Mutating a minibinder against archaemetzincin

The target is archaemetzincin from Thermoproteota, possibly a single domain of the protein: MLILVVPIENPPLKVLKYLEYELPRRLPGTSVEVVKKVLDLPSSVYNPHRLQYDSDAVLEFLKGVELSRRGFRILGVADVDAYSDQLNFVFGQAEIYGRYAVIYLQRLRPEFYGLVANENLFLERALKESMHELGHTFGLLHCTNKYCVMHFSNSIFDTDVKLPKFCTRCLRTLLTYFTRFRSGKAPLY

The starting binder has 66 residues: QEEEDEEVVEVLGLSPEFIKSLTPRQRRILHRNAKASRKAQESGISLHGMFSDEDAEEMAEAVMAQ

The two are predicted to dock like this:
Amino acid sequence: MLILVVPIENPPLKVLKYLEYELPRRLPGTSVEVVKKVLDLPSSVYNPHRLQYDSDAVLEFLKGVELSRRGFRILGVADVDAYSDQLNFVFGQAEIYGRYAVIYLQRLRPEFYGLVANENLFLERALKESMHELGHTFGLLHCTNKYCVMHFSNSIFDTDVKLPKFCTRCLRTLLTYFTRFRSGKAPLY
Amino acid sequence: QEEEDEEVVEVLGLSPEFIKSLTPRQRRILHRNAKASRKAQESGISLHGMFSDEDAEEMAEAVMAQ
């Protein structure tokens, strides 16, 4: 099961390589490919008054890209800040039981919060958010276990508390879905 | 209020015990977010974010108090 990581707005190579290495280890039975082409977002999805991108429009843009049609799952990794409808910001957005998810890197950096740069913290946050959004594409819901990657983040602090792993319950659900998909019994988005 | 708390549990996956520990302001933040998240879920979308940076800071305090 191939997951395409699609770079959007020139994300750091270290993030892309980290996700390529770590995601298949956290999602058993998957392979991960970072797409070589880096996508640029059209100006029509940017809100200059907010200095942010409209995540609903970013997700629709990603769904329209020809090269994304060959992946089992598509994860956009965008080095921008984004909002969605009434939410002033989103860390990410996903189709539930769908093919498409996106994460936004700007708020994952310690620098965004006025703190000293920390590459390991930034990479771990990107991994956690990627796993969270991909989990939704596999039909996982939010988890009450605050150490599970599927736990809802009310702030970046929640993201730092949870681990880059699915809890036993969420992992079991995920693996059951993968087994059903391989046998043709899982719902196709 | 009880129906709104149930929506927070169902949509955001937050425990009833955590919700019970919240201030009225913190609870309203979660009710608003749960409503927006449910609307998105009706269109097959999950949103992972907050209505404002101030709301996110307020909720960080609630999480730390656990």

Binder residues 45–50 form a strand whose backbone hydrogen-bonds to the target's Asn88, Phe89, Phe91, Gly92 and Ala94. From this strand, binder His48 reaches toward target Glu129 and His132. The binder's helices meet target Phe152, Asn154 and their neighbors, and make salt bridges to target Asp85 and Arg107. All structures and binding changes here are computed predictions, not measurements. Below, mutated residues are the binder's, and their partners are the target's.

1. The first mutant is p.Ser52Val + p.Asp53Ile. Loop residue Ser52 grazes Asn88 and Phe89, while Asp53, in helix 4, forms the salt bridge to Arg107. Predicted binding is greatly reduced, and the binder cannot be placed reliably. Ile cannot pair with arginine's charge, a plausible cost, but Val52 may share the blame.

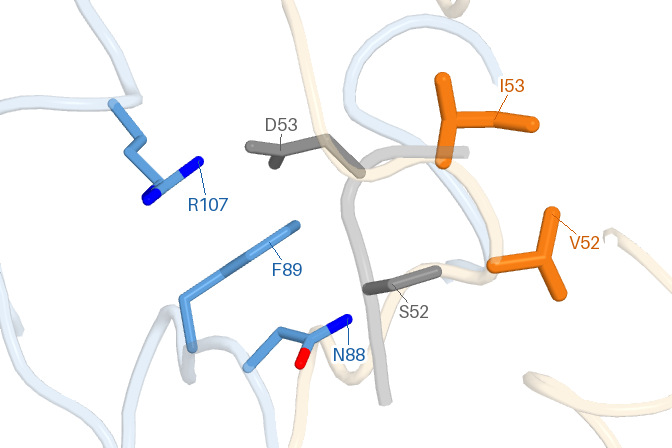
The p.Ser52Val + p.Asp53Ile sites near Asn88, Phe89 and Arg107, with old side chains gray, new ones orange and target residues blue. Each close-up shows one of several predicted models, with close polar atoms joined by dashes; a bond that most other predictions lack is treated as absent in the text.

2. In p.Leu12Ser + p.Ser46Ala, the helix 1 leucine rests against Phe152, and the strand serine touches Ile96 and hydrogen-bonds to His136. The pair is computed to be unfavorable. Ser12 still reaches Phe152, and Ala46 keeps its backbone bond to Ala94 but loses the hydrogen bond to His136. Either the missing hydroxyl or the smaller nonpolar surface at 12 could be responsible.

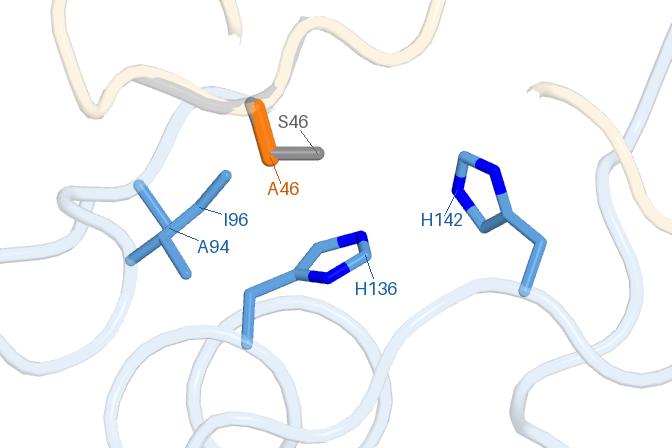
The p.Ser46Ala site with Ala94, Ile96, His136 and His142.

3. Next, p.Leu12Asp changes only the leucine lying against Phe152. Predicted binding falls sharply, leaving no trustworthy model of the complex. A carboxylate is costly to strip of water and gains little from a phenyl ring, so this spot probably prefers a nonpolar side chain.

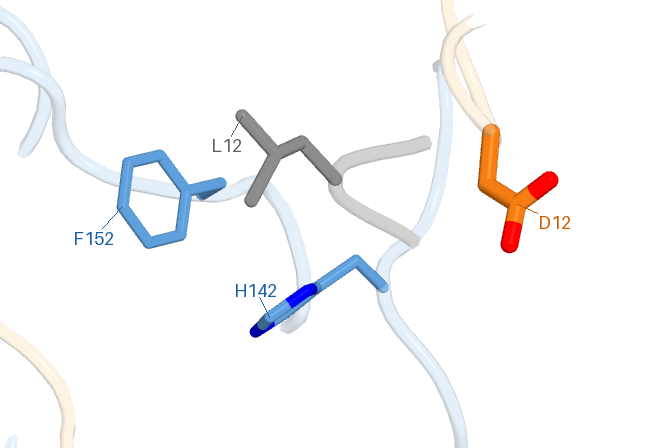
The p.Leu12Asp mutant laid onto the earlier design's pose, beside His142 and Phe152.

4. The mutant p.Phe51Tyr + p.Asp53Glu alters a loop residue touching Gln86 and Leu87, along with the partner of Arg107. Predicted binding is essentially unchanged. Tyr51 adds hydrogen bonds to Gln86 and, through its backbone, to Asn88; Glu53 keeps the salt bridge and leans on Phe89. Both conservative swaps seem tolerated, and the extra contacts bring no net gain. The starting design stays.

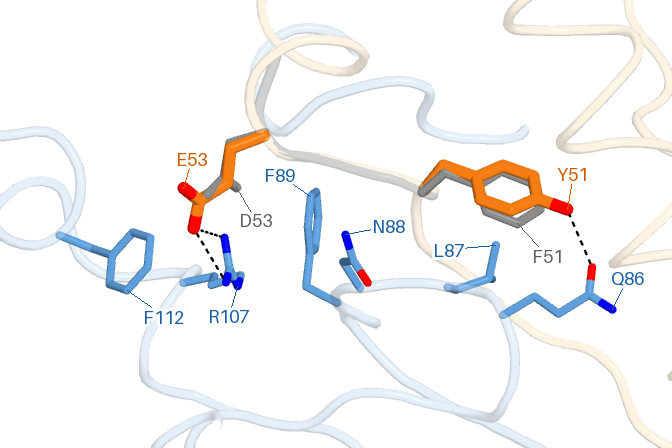
The p.Phe51Tyr + p.Asp53Glu sites with Gln86, Leu87, Asn88, Phe89 and Arg107.

5. Both mutations in p.Ile45Phe + p.Gly49Trp lie in the strand, where Ile45 contacts Gln93 and Glu95, and Gly49 brushes Leu87, Phe89, Val90, Phe91 and Phe152. They are computed to be strongly unfavorable, and the binder's position becomes uncertain. Tryptophan may well not fit the glycine's enclosed spot, though this mutant cannot separate the two changes.

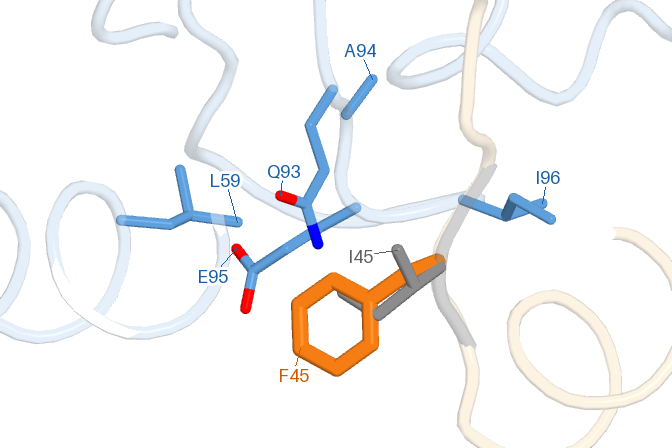
The p.Ile45Phe site with Gln93, Ala94, Glu95 and Ile96.

6. With p.Leu14Phe, the change is to a loop residue that only skims Thr144, His151 and Asn154. Predicted binding is improved, making this the best design so far. Phe14 settles against His151, Phe152 and Asn154, apparently engaging a patch that leucine hardly uses. Elsewhere, binder Lys39 and Leu47 gain contact with target Gln86, while binder Phe51 leaves it and makes a backbone hydrogen bond to Asn88.

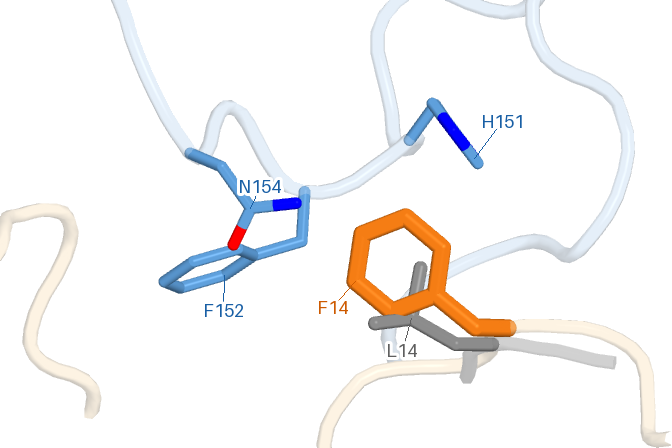
The p.Leu14Phe site with His151, Phe152 and Asn154.

7. On the Phe14 background, p.Leu47Met replaces a strand residue nestled among Ser84, Gln86, Leu87 and Gln93. Predicted binding is reduced. Met47 keeps these partners except Gln86. The hydrophobicity is similar, so the likely difference is shape, with a flexible, unbranched chain fitting less snugly.

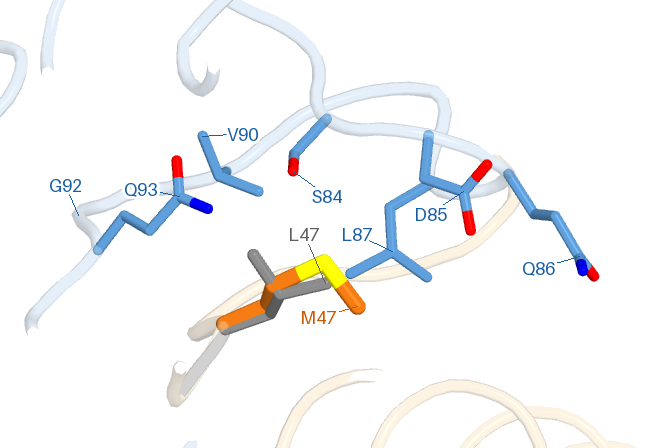
The p.Leu47Met site with Ser84, Gln86, Leu87 and Gln93.

8. The same leucine, between Ser84, Gln86, Leu87 and Gln93, becomes aromatic in p.Leu47Phe. This is computed to be unfavorable. Like methionine, Phe47 loses Gln86 and retains the rest. Extra bulk buys no new partner, suggesting that leucine's particular shape suits the pocket.

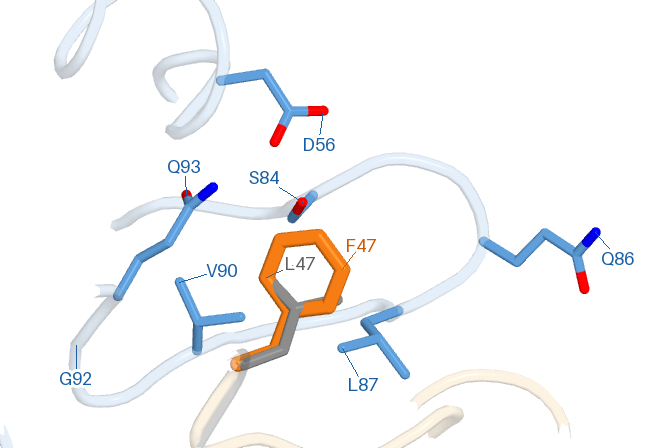
The p.Leu47Phe site with Ser84, Gln86, Leu87 and Gln93.

9. Then comes p.His48Arg + p.Met64Arg. His48 bonds to the backbone at Phe91, Gly92 and Ser153, hydrogen-bonds to Glu129, and touches His132 and Phe152; Met64, in helix 4, lies against Phe157. A large reduction in binding is predicted. Arg48 gains a salt bridge to Glu129 and a hydrogen bond to Thr159 but loses the backbone bond to Gly92, and Arg64 nearly leaves Phe157. Disturbed strand pairing, lost nonpolar contact or both may outweigh the new charge pair.

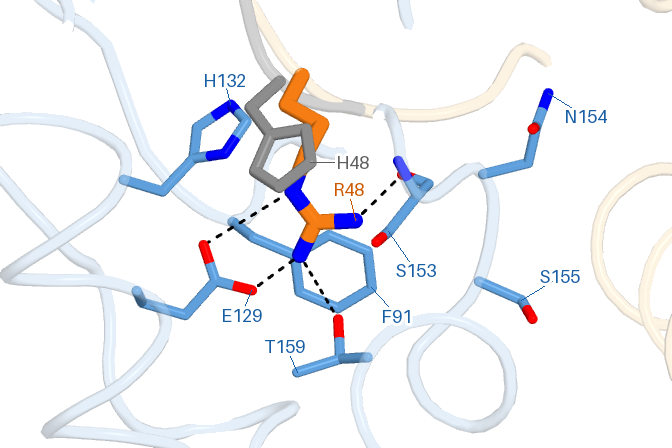
The p.His48Arg site with Phe91, Glu129, His132, Ser153 and Thr159.

10. In p.Met50His, the original strand residue pairs with the backbone of Asn88 and Phe89 and rests on Phe89 and Asn154. Predicted binding is reduced. His50 retains all of this and adds a hydrogen bond to the Asn154 backbone, although binder Asn33 loses target Phe152, and binder Lys39 and Leu47 lose target Gln86. Methionine's pliable, nonpolar chain may suit Phe89 better than a rigid, polar ring.

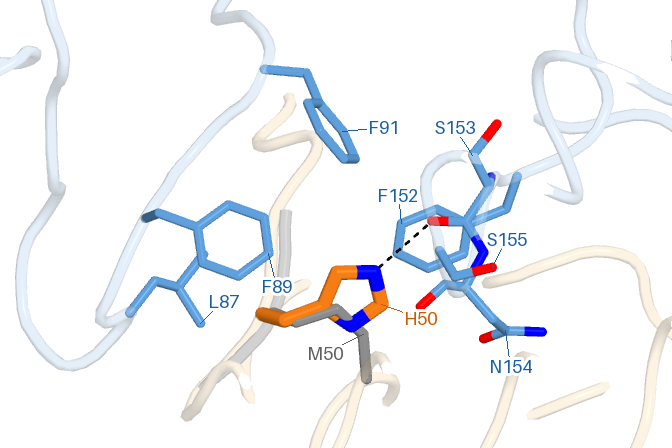
The p.Met50His site with Phe89 and Asn154.

11. The mutation p.Gly49Ala adds a methyl group where the strand passes close to Leu87, Phe89, Val90, Phe91 and Phe152. It is computed to be highly unfavorable. Ala49 presses against Leu87 and Val90, and the same outlying contacts disappear as with His50. There is probably no room for a side chain here, which would also fit the earlier Trp49 mutant.

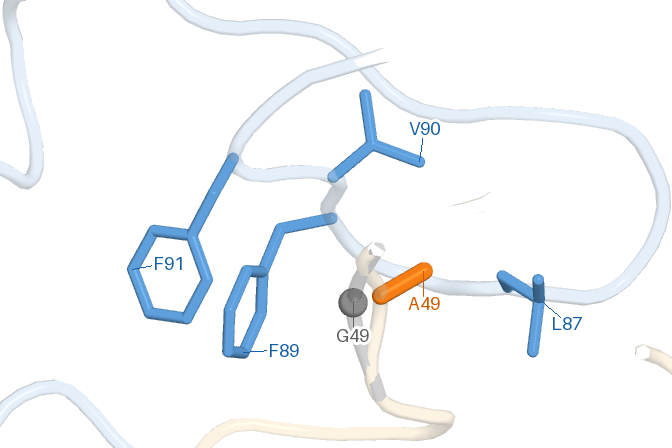
The p.Gly49Ala site with Leu87, Phe89, Val90 and Phe91.

12. In helix 3, p.Ser37Asn changes a residue with no consistent target contact. Predicted binding is improved, and Asn37 joins Phe14 in the best design so far. The asparagine only just reaches Phe152, while binder Ala36 gains contact with target Gln86. These small differences do not really explain the gain.

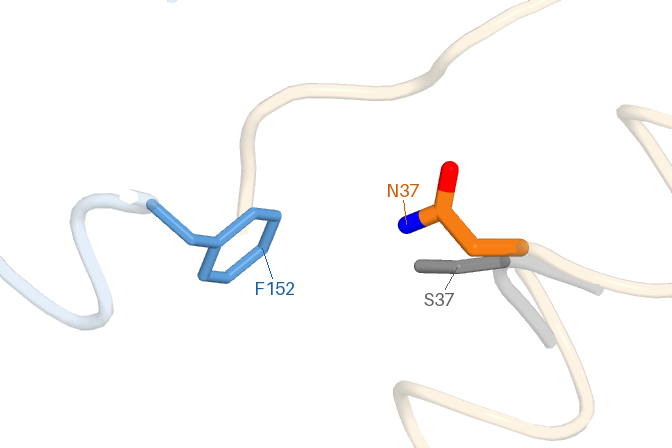
The p.Ser37Asn site beside Phe152.

13. Now p.Phe14Gln replaces the ring lying against His151, Phe152 and Asn154. Predicted binding is about the same, so Phe14 is kept. Gln14 trades those contacts for a hydrogen bond to Asn154. It seems this patch can be engaged by either a ring or an amide.

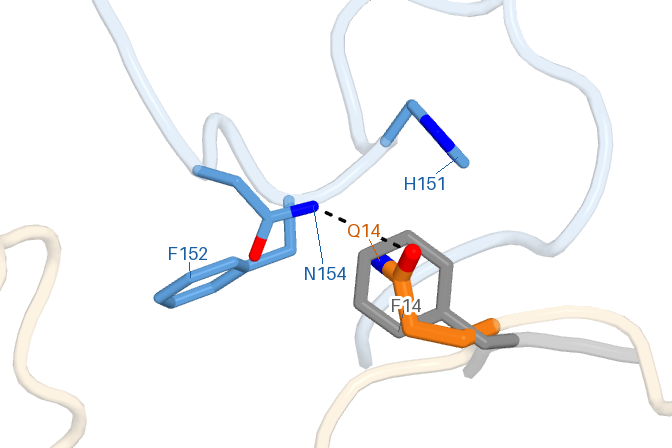
The p.Phe14Gln site with His151, Phe152 and Asn154.

14. The mutant p.Leu47Thr + p.Ser52His changes the leucine contacting Ser84, Gln86, Leu87 and Gln93, and the serine skirting Asn88 and Phe89. Predicted binding is much reduced. Thr47 touches Leu87 and Val90 and hydrogen-bonds to Gln93 but loses Ser84 and Gln86; His52 hydrogen-bonds to Asn88. An underfilled pocket at 47 would agree with the other substitutions there, but His52 may contribute too.

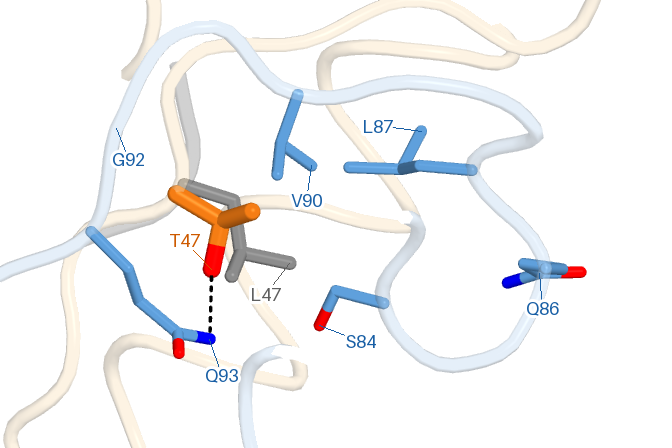
The p.Leu47Thr site with Ser84, Gln86, Leu87, Val90 and Gln93.

15. In p.Ile45Gln + p.Phe51Thr, the isoleucine lies against Gln93 and Glu95, while the phenylalanine touches Leu87 and bonds through its backbone to Asn88. The combination is computed to be favorable and becomes the best design so far. Gln45 hydrogen-bonds to Gln93 and stays against Glu95. Thr51 gives up Leu87 but adds a backbone-to-backbone bond with Asn88, and binder Ala36 switches from target Gln86 to Leu87. A better polar match at 45 or extended strand pairing at 51 could account for this; neither is tested alone.

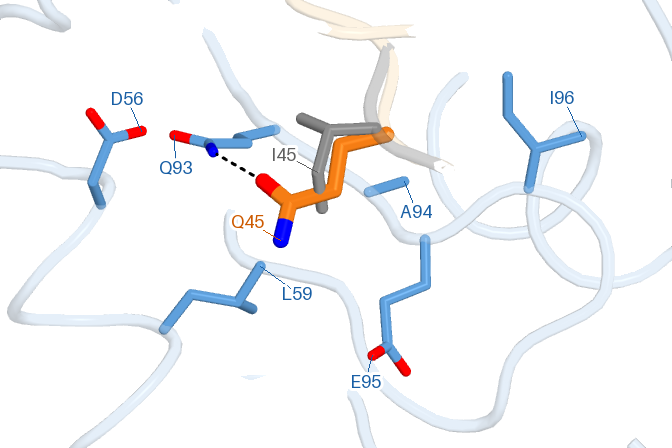
The p.Ile45Gln site with Gln93, Ala94, Glu95 and Ile96.

16. With p.Asn37Val, a nonpolar residue replaces the asparagine at the edge of Phe152. Predicted binding is effectively unchanged, and Asn37 stays. Valine makes fuller contact with Phe152, but binder Asn33 loses its own contact with that ring, so the effects may cancel.

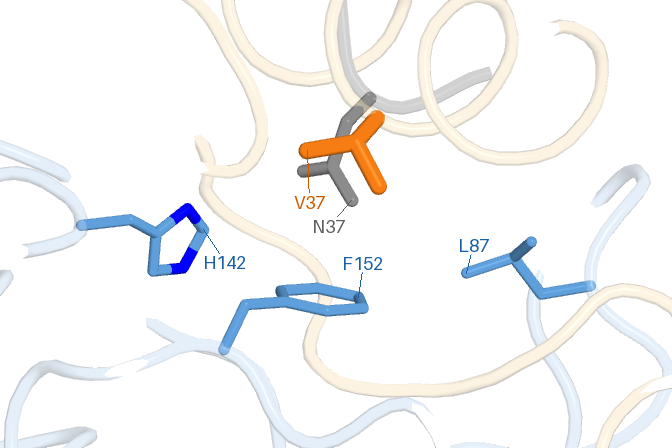
The p.Asn37Val site with Leu87, His142 and Phe152.

The best design overall is mutant 15, carrying p.Leu14Phe + p.Ser37Asn + p.Ile45Gln + p.Phe51Thr. Its interface is modelled with confidence, and its predicted binding is greatly improved over the start: QEEEDEEVVEVLGFSPEFIKSLTPRQRRILHRNAKANRKAQESGQSLHGMTSDEDAEEMAEAVMAQ

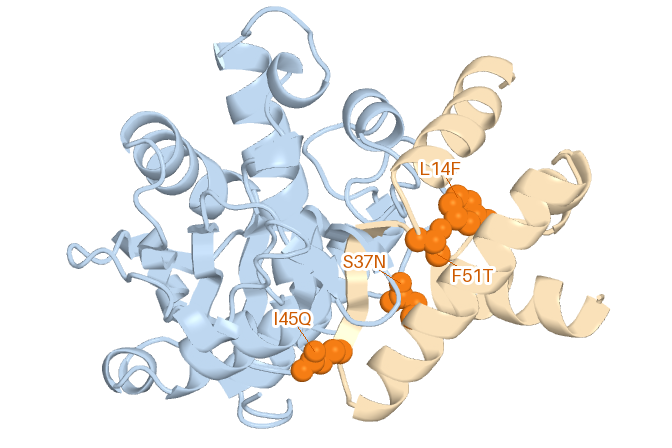
The final complex, with the target pale blue, the binder pale orange and side chains that differ from the start as orange spheres.

For this target, the predictions favor a binder strand that pairs closely with the backbone between target Asn88 and Ile96. Within it, the clearest preferences are glycine at 49, leucine at 47 against target Leu87 and Gln93, and methionine at 50 against target Phe89. Binder Ser46 and His48, which hydrogen-bond to target His136 and Glu129, look worth keeping, though each is changed only in a double mutant. Gln45 and Thr51 are favored together at the strand's ends.

Around the strand, the predictions favor leucine at 12 against target Phe152, and Phe or Gln at 14 near target Asn154. Asn and Val serve about equally at 37, and an acid at 53 preserves the salt bridge to target Arg107. They argue against a side chain at 49, a negative charge at 12 and reshaping Leu47, and both double mutants that replace Ser52 fare poorly. An added hydrogen bond or salt bridge is not enough by itself: several mutants gain one and are still predicted to bind less well.